# Fitting an antibody to a BON domain-containing protein

The surface this antibody covers is made largely of β-strands, where leucine, isoleucine and valine lie among polar side chains. It belongs to a BON domain-containing protein from Anaerolineae. Every structure and effect described here is predicted, and none is measured.

Target sequence: METNEYPNVYQIHIKGHLDEHRMRWFEGFTVLQHQNGETIISGEMDQAALHGVLNRIRDLGMVIISVKCLVIKGKSNTNGDSLGEPYE

Starting antibody variable domains: VH: EVQLVESGGGLVQPGRSLKLSCLASGSTLDFYMFKWIRQAPGKGLEWVASILWEYNFTYYADTVKGRFTISRDNARNTLYLQMTSLRSEDTALYYCAAASIVLPEPRIAFWGPGTVVTVSS VL: EIVLTQSPTTMAASPGEKVTLNCLASSSVSYITWYQQKSGASPKLWIYGTSNLASGVPNRFSGSGSGTSYSLAISSMEAEDVATYYCLHSYGTEHTTFGAGTKLELK

Backbone model:
């Protein structure tokens, strides 16, 4: 049985900040930069979008700290849906 | 789907401190940036501080930096605003609010009813 | 830092009139969000991403704009539209900037 009309939410935690020019590579996502020198890129991503974001981070030479897949609660449901495990 | 209820407002003298609380319920908090937003009597909305719950990242308006501290307690699903060195200009209705960090056009979707802070001699 | 200037400060409209509220940004922004606040109530999300109506918002409302100039329009004023409307910008979501609001009244 196939479920999915709802894309998964991913949060990608990276070391470093994006300057204004490079922020445009992540338009459509929430980008949160913190004074500790770390950045979170967050949003709904299907697998193609996820790989696209990861490739852009790689092309910028930035270190990935973690990737999390978040389950959206309260939607009519996703019966037995299997989500990928977050990468560590 | 997120419900927010503020408390801890009151009448205080200038130079004193006050701690506001916001209980968040009915939701997964790690999807949200939580905010304190205030509204002085008869005036518009002013952003005060934000916290990204999952990673404990905090952000402040210039008008409150060094005086106010936003924090959260994971075990109690509660957000706080510690206010020190209060001034008459801090008199306002203080709202707790939540903005999704998972949607492409970020927006504040949930607001509490607010708690009143009055700073007066 | 972005400053949002809303105009007019106050506007009155008769039932059925077209209403246009403006929000001018001090430098270019990607989109604007609008909030409706009725007297004594918390603000409600009204229009997001410049032009998308929030759930429950009547079709007589619309939003438009780009760059520095944005607007909220009501094609035909109704009594229930009496409120203060705020525009908001939140670049990167860490910081939030509100306009001073436009109070819309019934004439």

Residues are numbered sequentially along each chain, without a standard antibody scheme. Each mutant is built on the current lead and compared with it, beginning with the starting design.

## Heavy-chain D30→H and light-chain E94→Q

What happens when heavy-chain D30→H in CDR-H1 and light-chain E94→Q in CDR-L3 remove two negative charges?

The pair is predicted to be neutral, so the starting design stays. Histidine rests against target L70, which aspartate only grazes. Glutamine trades glutamate's contact with target L32 for a hydrogen bond to the backbone of target Q33, and the pose shifts.

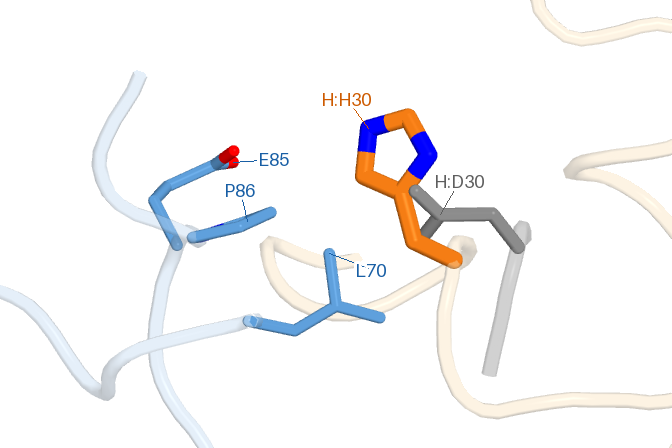
Heavy-chain D30→H, with the old side chain gray, the new one orange, and target L70, E85 and P86 blue. These views use one predicted model apiece and draw its polar contacts as dashes; only those that persist from model to model count as bonds in the text.

## Heavy-chain D30→Y and L103→M

How does binding respond to heavy-chain D30→Y together with L103→M in CDR-H3?

Computed binding holds steady, and neither edit is kept. In a shifted pose, tyrosine lies against target L70 and methionine makes a backbone hydrogen bond to target T30. Both rings tried at heavy-chain position 30 thus reach the same leucine without evident benefit.

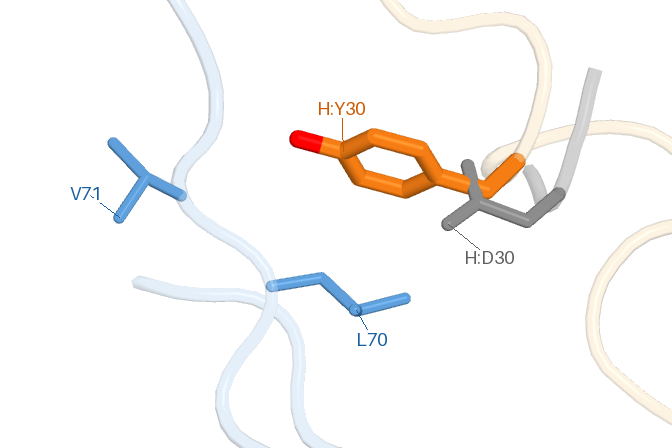
Heavy-chain D30→Y beside target L70 and V71.

## Heavy-chain F57→W and light-chain G92→A

What comes of enlarging two residues, through heavy-chain F57→W in CDR-H2 and light-chain G92→A in CDR-L3?

This mutant is predicted to improve binding and becomes the current lead. Phenylalanine covers target H34 and I40, while tryptophan also reaches L32, E38 and T39. Heavy-chain T58 loses its backbone hydrogen bond to target H34, and the alanine only brushes target L32. The broader ring plausibly explains the gain, though the edits are not tested separately.

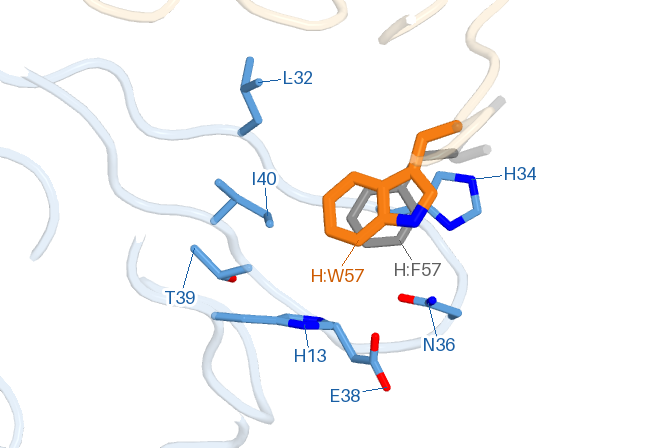
Heavy-chain F57→W among target L32, H34, E38, T39 and I40.

## Heavy-chain F31→W and W57→N

What if heavy-chain F31→W puts a tryptophan in CDR-H1 while W57→N removes one from CDR-H2?

The predicted effect is strongly negative, and both edits are dropped. In the current lead, heavy-chain F31 meets target L70 and L83, and heavy-chain W57 spans the patch around target H34. The mutant cannot be placed reliably, so its contacts are unknown. Small, polar asparagine probably cannot replace the ring, but the added bulk in CDR-H1 may also matter.

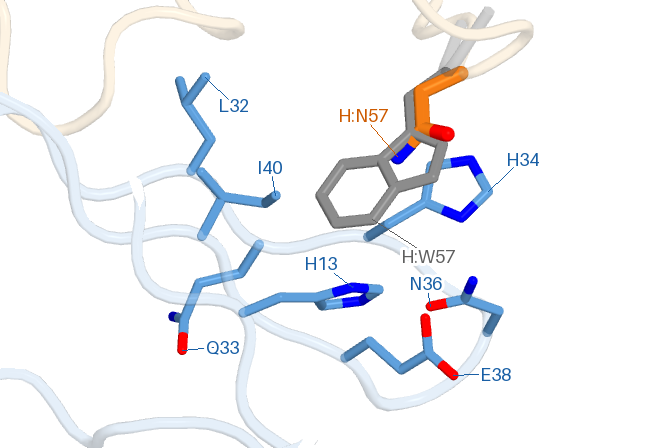
Heavy-chain W57→N near target L32, H34 and I40, with the mutant laid onto the earlier design's pose.

## Heavy-chain S100→R and light-chain S30→A

Does replacing two serines, by heavy-chain S100→R in CDR-H3 and light-chain S30→A in CDR-L1, make a difference?

The edits are predicted to be harmless but offer no gain, and the current lead stands. The pose shifts, and a faint contact between heavy-chain S100 and target T30 gives way to an equally faint one between arginine and target I72. The light-chain position has no lasting contact in either form.

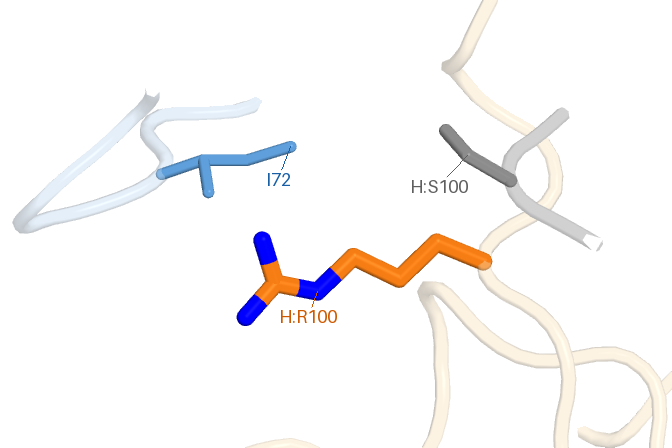
Heavy-chain S100→R beside target I72.

## Light-chain S55→P and T93→D

How does the antibody fare with light-chain S55→P in CDR-L2 and T93→D in CDR-L3?

Computed binding goes up, and both edits are carried forward. Their own contacts do not explain this: neither serine nor proline engages the target, and aspartate gives up threonine's packing against target L32 to skim Q33.

The benefit may come from the accompanying shift in pose. Light-chain A92 now meets target M23 and forms a backbone-to-backbone hydrogen bond with target Q33, while heavy-chain T58 regains its bond to target H34.

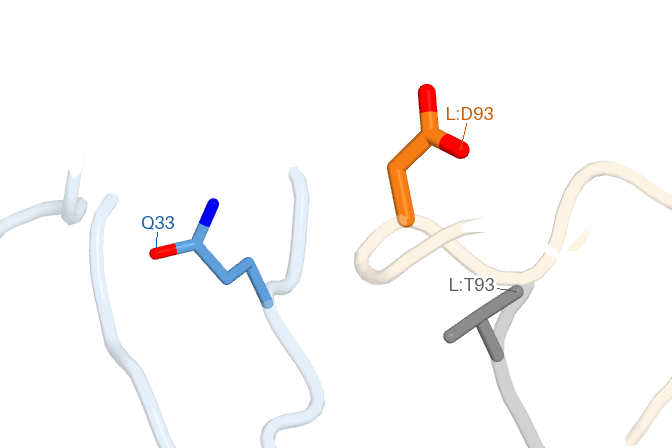
Light-chain T93→D near target Q33, with the old binder laid onto the new pose.

## Heavy-chain L52→E and L103→I

What follows from heavy-chain L52→E, which adds a charge to CDR-H2, paired with L103→I?

Predicted binding is essentially unchanged, and the mutant is set aside. Glutamate keeps leucine's contact with target L32, perhaps through its nonpolar stem. Isoleucine preserves the backbone hydrogen bond to target T30 and the contact with target Y87. Gains and losses elsewhere may offset each other.

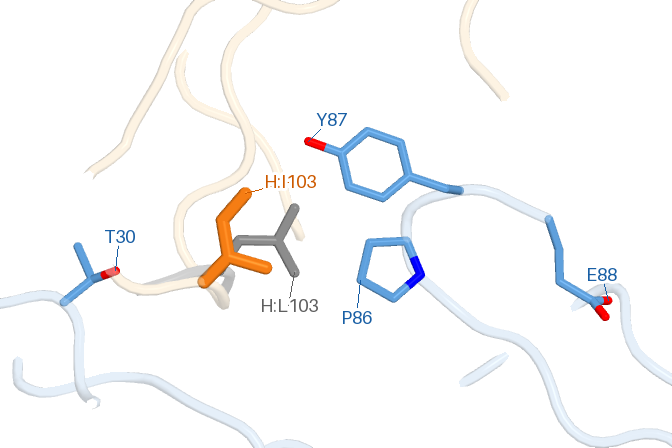
Heavy-chain L103→I with target T30, P86, Y87 and E88.

## Heavy-chain L52→F and Y55→P

Within CDR-H2, what is the effect of adding an aromatic ring with heavy-chain L52→F and removing one with Y55→P?

The combination is predicted to impair binding and is not kept. Phenylalanine touches target I40 as well as L32, and the pose shifts. Proline retains tyrosine's contact with target I40 but loses H13 and the hydrogen bond to Q11. Its lack of a hydroxyl and its constrained backbone make it the likelier cause.

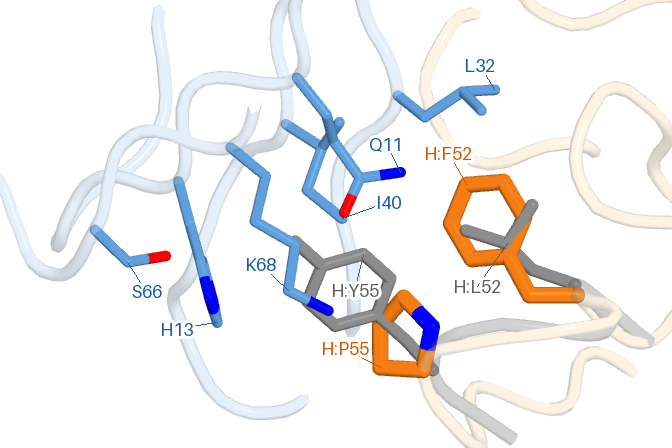
Heavy-chain Y55→P and L52→F facing target Q11, H13, L32 and I40.

## Heavy-chain F31→Y and V102→P

Where do heavy-chain F31→Y in CDR-H1 and V102→P in CDR-H3 leave the design?

Together they are predicted to be neutral, so the current lead remains. Tyrosine keeps target L70 and P86 and exchanges V71 for L83. Proline adds target L70 and L83 to valine's contact with V9. In the shifted pose, however, heavy-chain L52 and I101 part from target L32, possibly cancelling the gains.

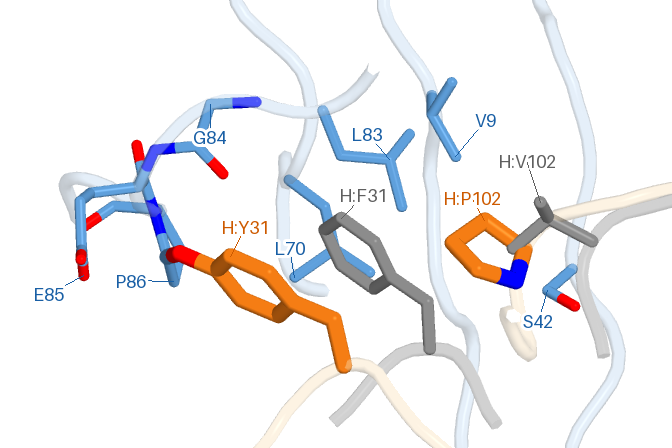
Heavy-chain V102→P and F31→Y near target V9, L70, L83 and P86.

## Heavy-chain F110→Y and light-chain Y48→F

What results when heavy-chain F110→Y adds a hydroxyl to CDR-H3 and light-chain Y48→F removes one from the framework?

Computed binding stays level, and neither edit is adopted. The new tyrosine hydrogen-bonds to target E85, where phenylalanine has no stable contact, and the framework position stays out of the interface. A new hydrogen bond may bring little if it merely replaces bonds to water.

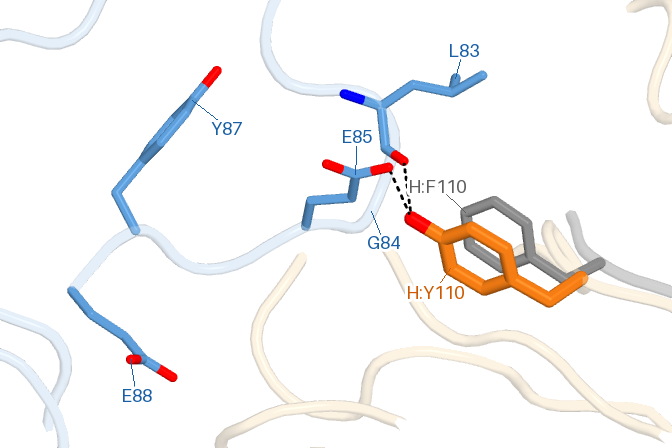
Heavy-chain F110→Y alongside target L83, E85 and Y87.

## Heavy-chain V102→P and P106→D

What does moving a proline within CDR-H3 do, through heavy-chain V102→P and P106→D?

It is predicted to be beneficial, and this mutant becomes the current lead. The new proline keeps target V9 and adds L83, while heavy-chain W57 and Y59 settle against target L32. Heavy-chain position 106 has no persistent contact before or after.

Because V102→P also appears in a neutral pair, it cannot take the credit alone. The aspartate may help by changing the loop's shape, or F31→Y may mask a benefit in the earlier mutant.

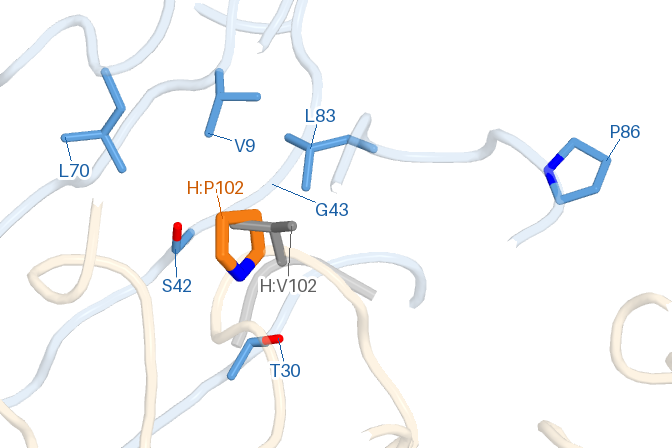
Heavy-chain V102→P among target V9, S42, L70 and L83.

## Heavy-chain W57→K and P102→Q

How does the interface take to two flexible, polar side chains, from heavy-chain W57→K and P102→Q?

Computed binding goes down sharply, and the mutant is discarded. No dependable pose emerges, so only the old contacts offer clues: tryptophan covers a patch including target H13, L32, H34 and I40, and proline meets target V9 and L83. The replacements probably fit these surfaces poorly. Both mutants lacking this tryptophan after its introduction suffer large predicted losses, although each carries a second edit.

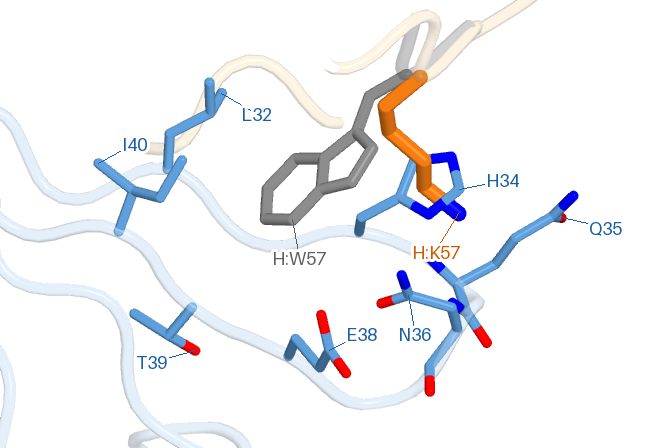
Heavy-chain W57→K near target L32, H34, E38 and I40, with the mutant laid onto the earlier design's pose.

## Heavy-chain I101→H and P104→K

What happens when heavy-chain I101→H and P104→K make CDR-H3 more polar?

The edits are predicted to be harmful and are left behind. As the pose shifts, histidine leans on target L32 but lacks isoleucine's backbone hydrogen bond to target T30. Lysine loses proline's contact with target G28 and only grazes T30. The original residues may hold the loop in a shape that suits this strand.

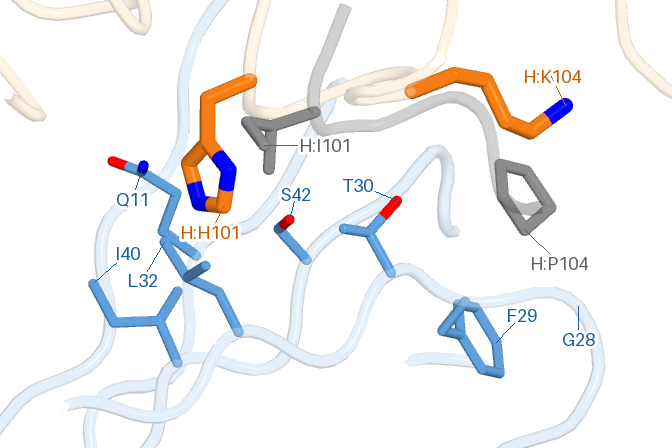
Heavy-chain I101→H and P104→K with target G28, F29, T30 and L32.

## Heavy-chain S100→E and L103→D

How do two acidic edits in CDR-H3, heavy-chain S100→E and L103→D, affect binding?

They are predicted to be strongly deleterious, and the current lead is retained. The contacts hardly explain so large a loss. Glutamate gains a salt bridge with target K73 and aspartate keeps the backbone bond to target T30, though heavy-chain W57 loses target L32. One possibility is the cost of shielding a charge from water at heavy-chain position 103, where nonpolar methionine and isoleucine are tolerated.

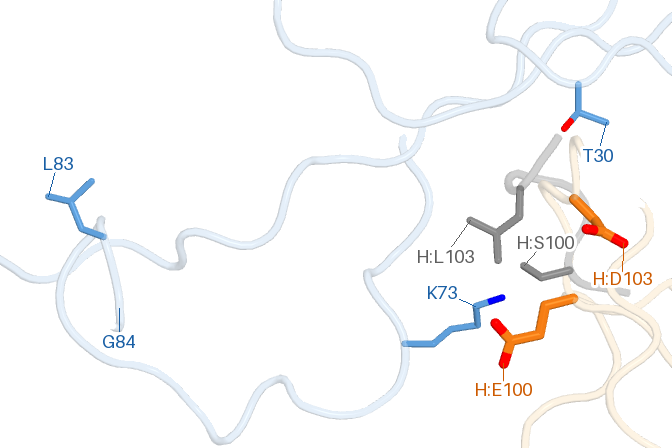
Heavy-chain L103→D and S100→E near target T30, K73, L83 and G84.

## Heavy-chain Y59→N and A109→D

What is the outcome of heavy-chain Y59→N in CDR-H2 with A109→D in CDR-H3?

This pair is predicted to impair binding severely and is rejected. Tyrosine lies against target L32 and H34 and hydrogen-bonds to the backbone of Q33, whereas alanine makes no sustained contact. The mutant's placement is too uncertain to interpret. Asparagine is probably too short to do tyrosine's job, but the new charge could also disturb CDR-H3.

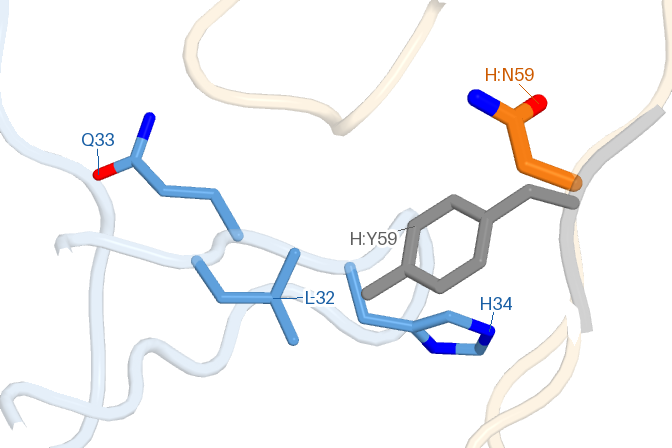
Heavy-chain Y59→N beside target L32, Q33 and H34, with the mutant laid onto the earlier design's pose.

## The resulting design

The best design carries heavy-chain F57→W, V102→P and P106→D with light-chain S55→P, G92→A and T93→D. Its predicted binding is far better than that of the starting design, and its interface is modelled with confidence.

Final sequences: VH: EVQLVESGGGLVQPGRSLKLSCLASGSTLDFYMFKWIRQAPGKGLEWVASILWEYNWTYYADTVKGRFTISRDNARNTLYLQMTSLRSEDTALYYCAAASIPLPEDRIAFWGPGTVVTVSS VL: EIVLTQSPTTMAASPGEKVTLNCLASSSVSYITWYQQKSGASPKLWIYGTSNLAPGVPNRFSGSGSGTSYSLAISSMEAEDVATYYCLHSYADEHTTFGAGTKLELK

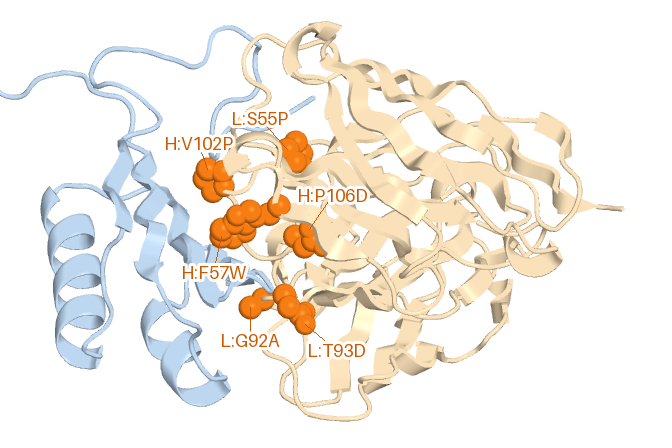
The whole final complex, with the target pale blue, the binder pale orange, and side chains that differ from the start as orange spheres.

## What this target wants from a binder

The predictions favor an aromatic CDR-H2 spread across the target's strands. Heavy-chain W57 supplies a broad ring over target L32, H34 and I40. On either side, heavy-chain Y55 and Y59 combine packing with hydrogen bonds to target Q11 and the Q33 backbone, while acidic heavy-chain E54 pairs with target K68.

In CDR-H3, they favor nonpolar residues at heavy-chain positions 101 to 104. There, I101 and L103 offer backbone hydrogen bonds to target T30, heavy-chain P102 meets target V9 and L83, and heavy-chain P104 rests on target G28. Small light-chain A92 fits against target M23 and V31 and bonds to the Q33 backbone.

Although all the evidence comes from paired edits, the predictions argue against removing the CDR-H2 aromatic rings or placing polar and charged side chains in that nonpolar stretch of CDR-H3. An added hydrogen bond or salt bridge at the margin is no guarantee of better computed binding.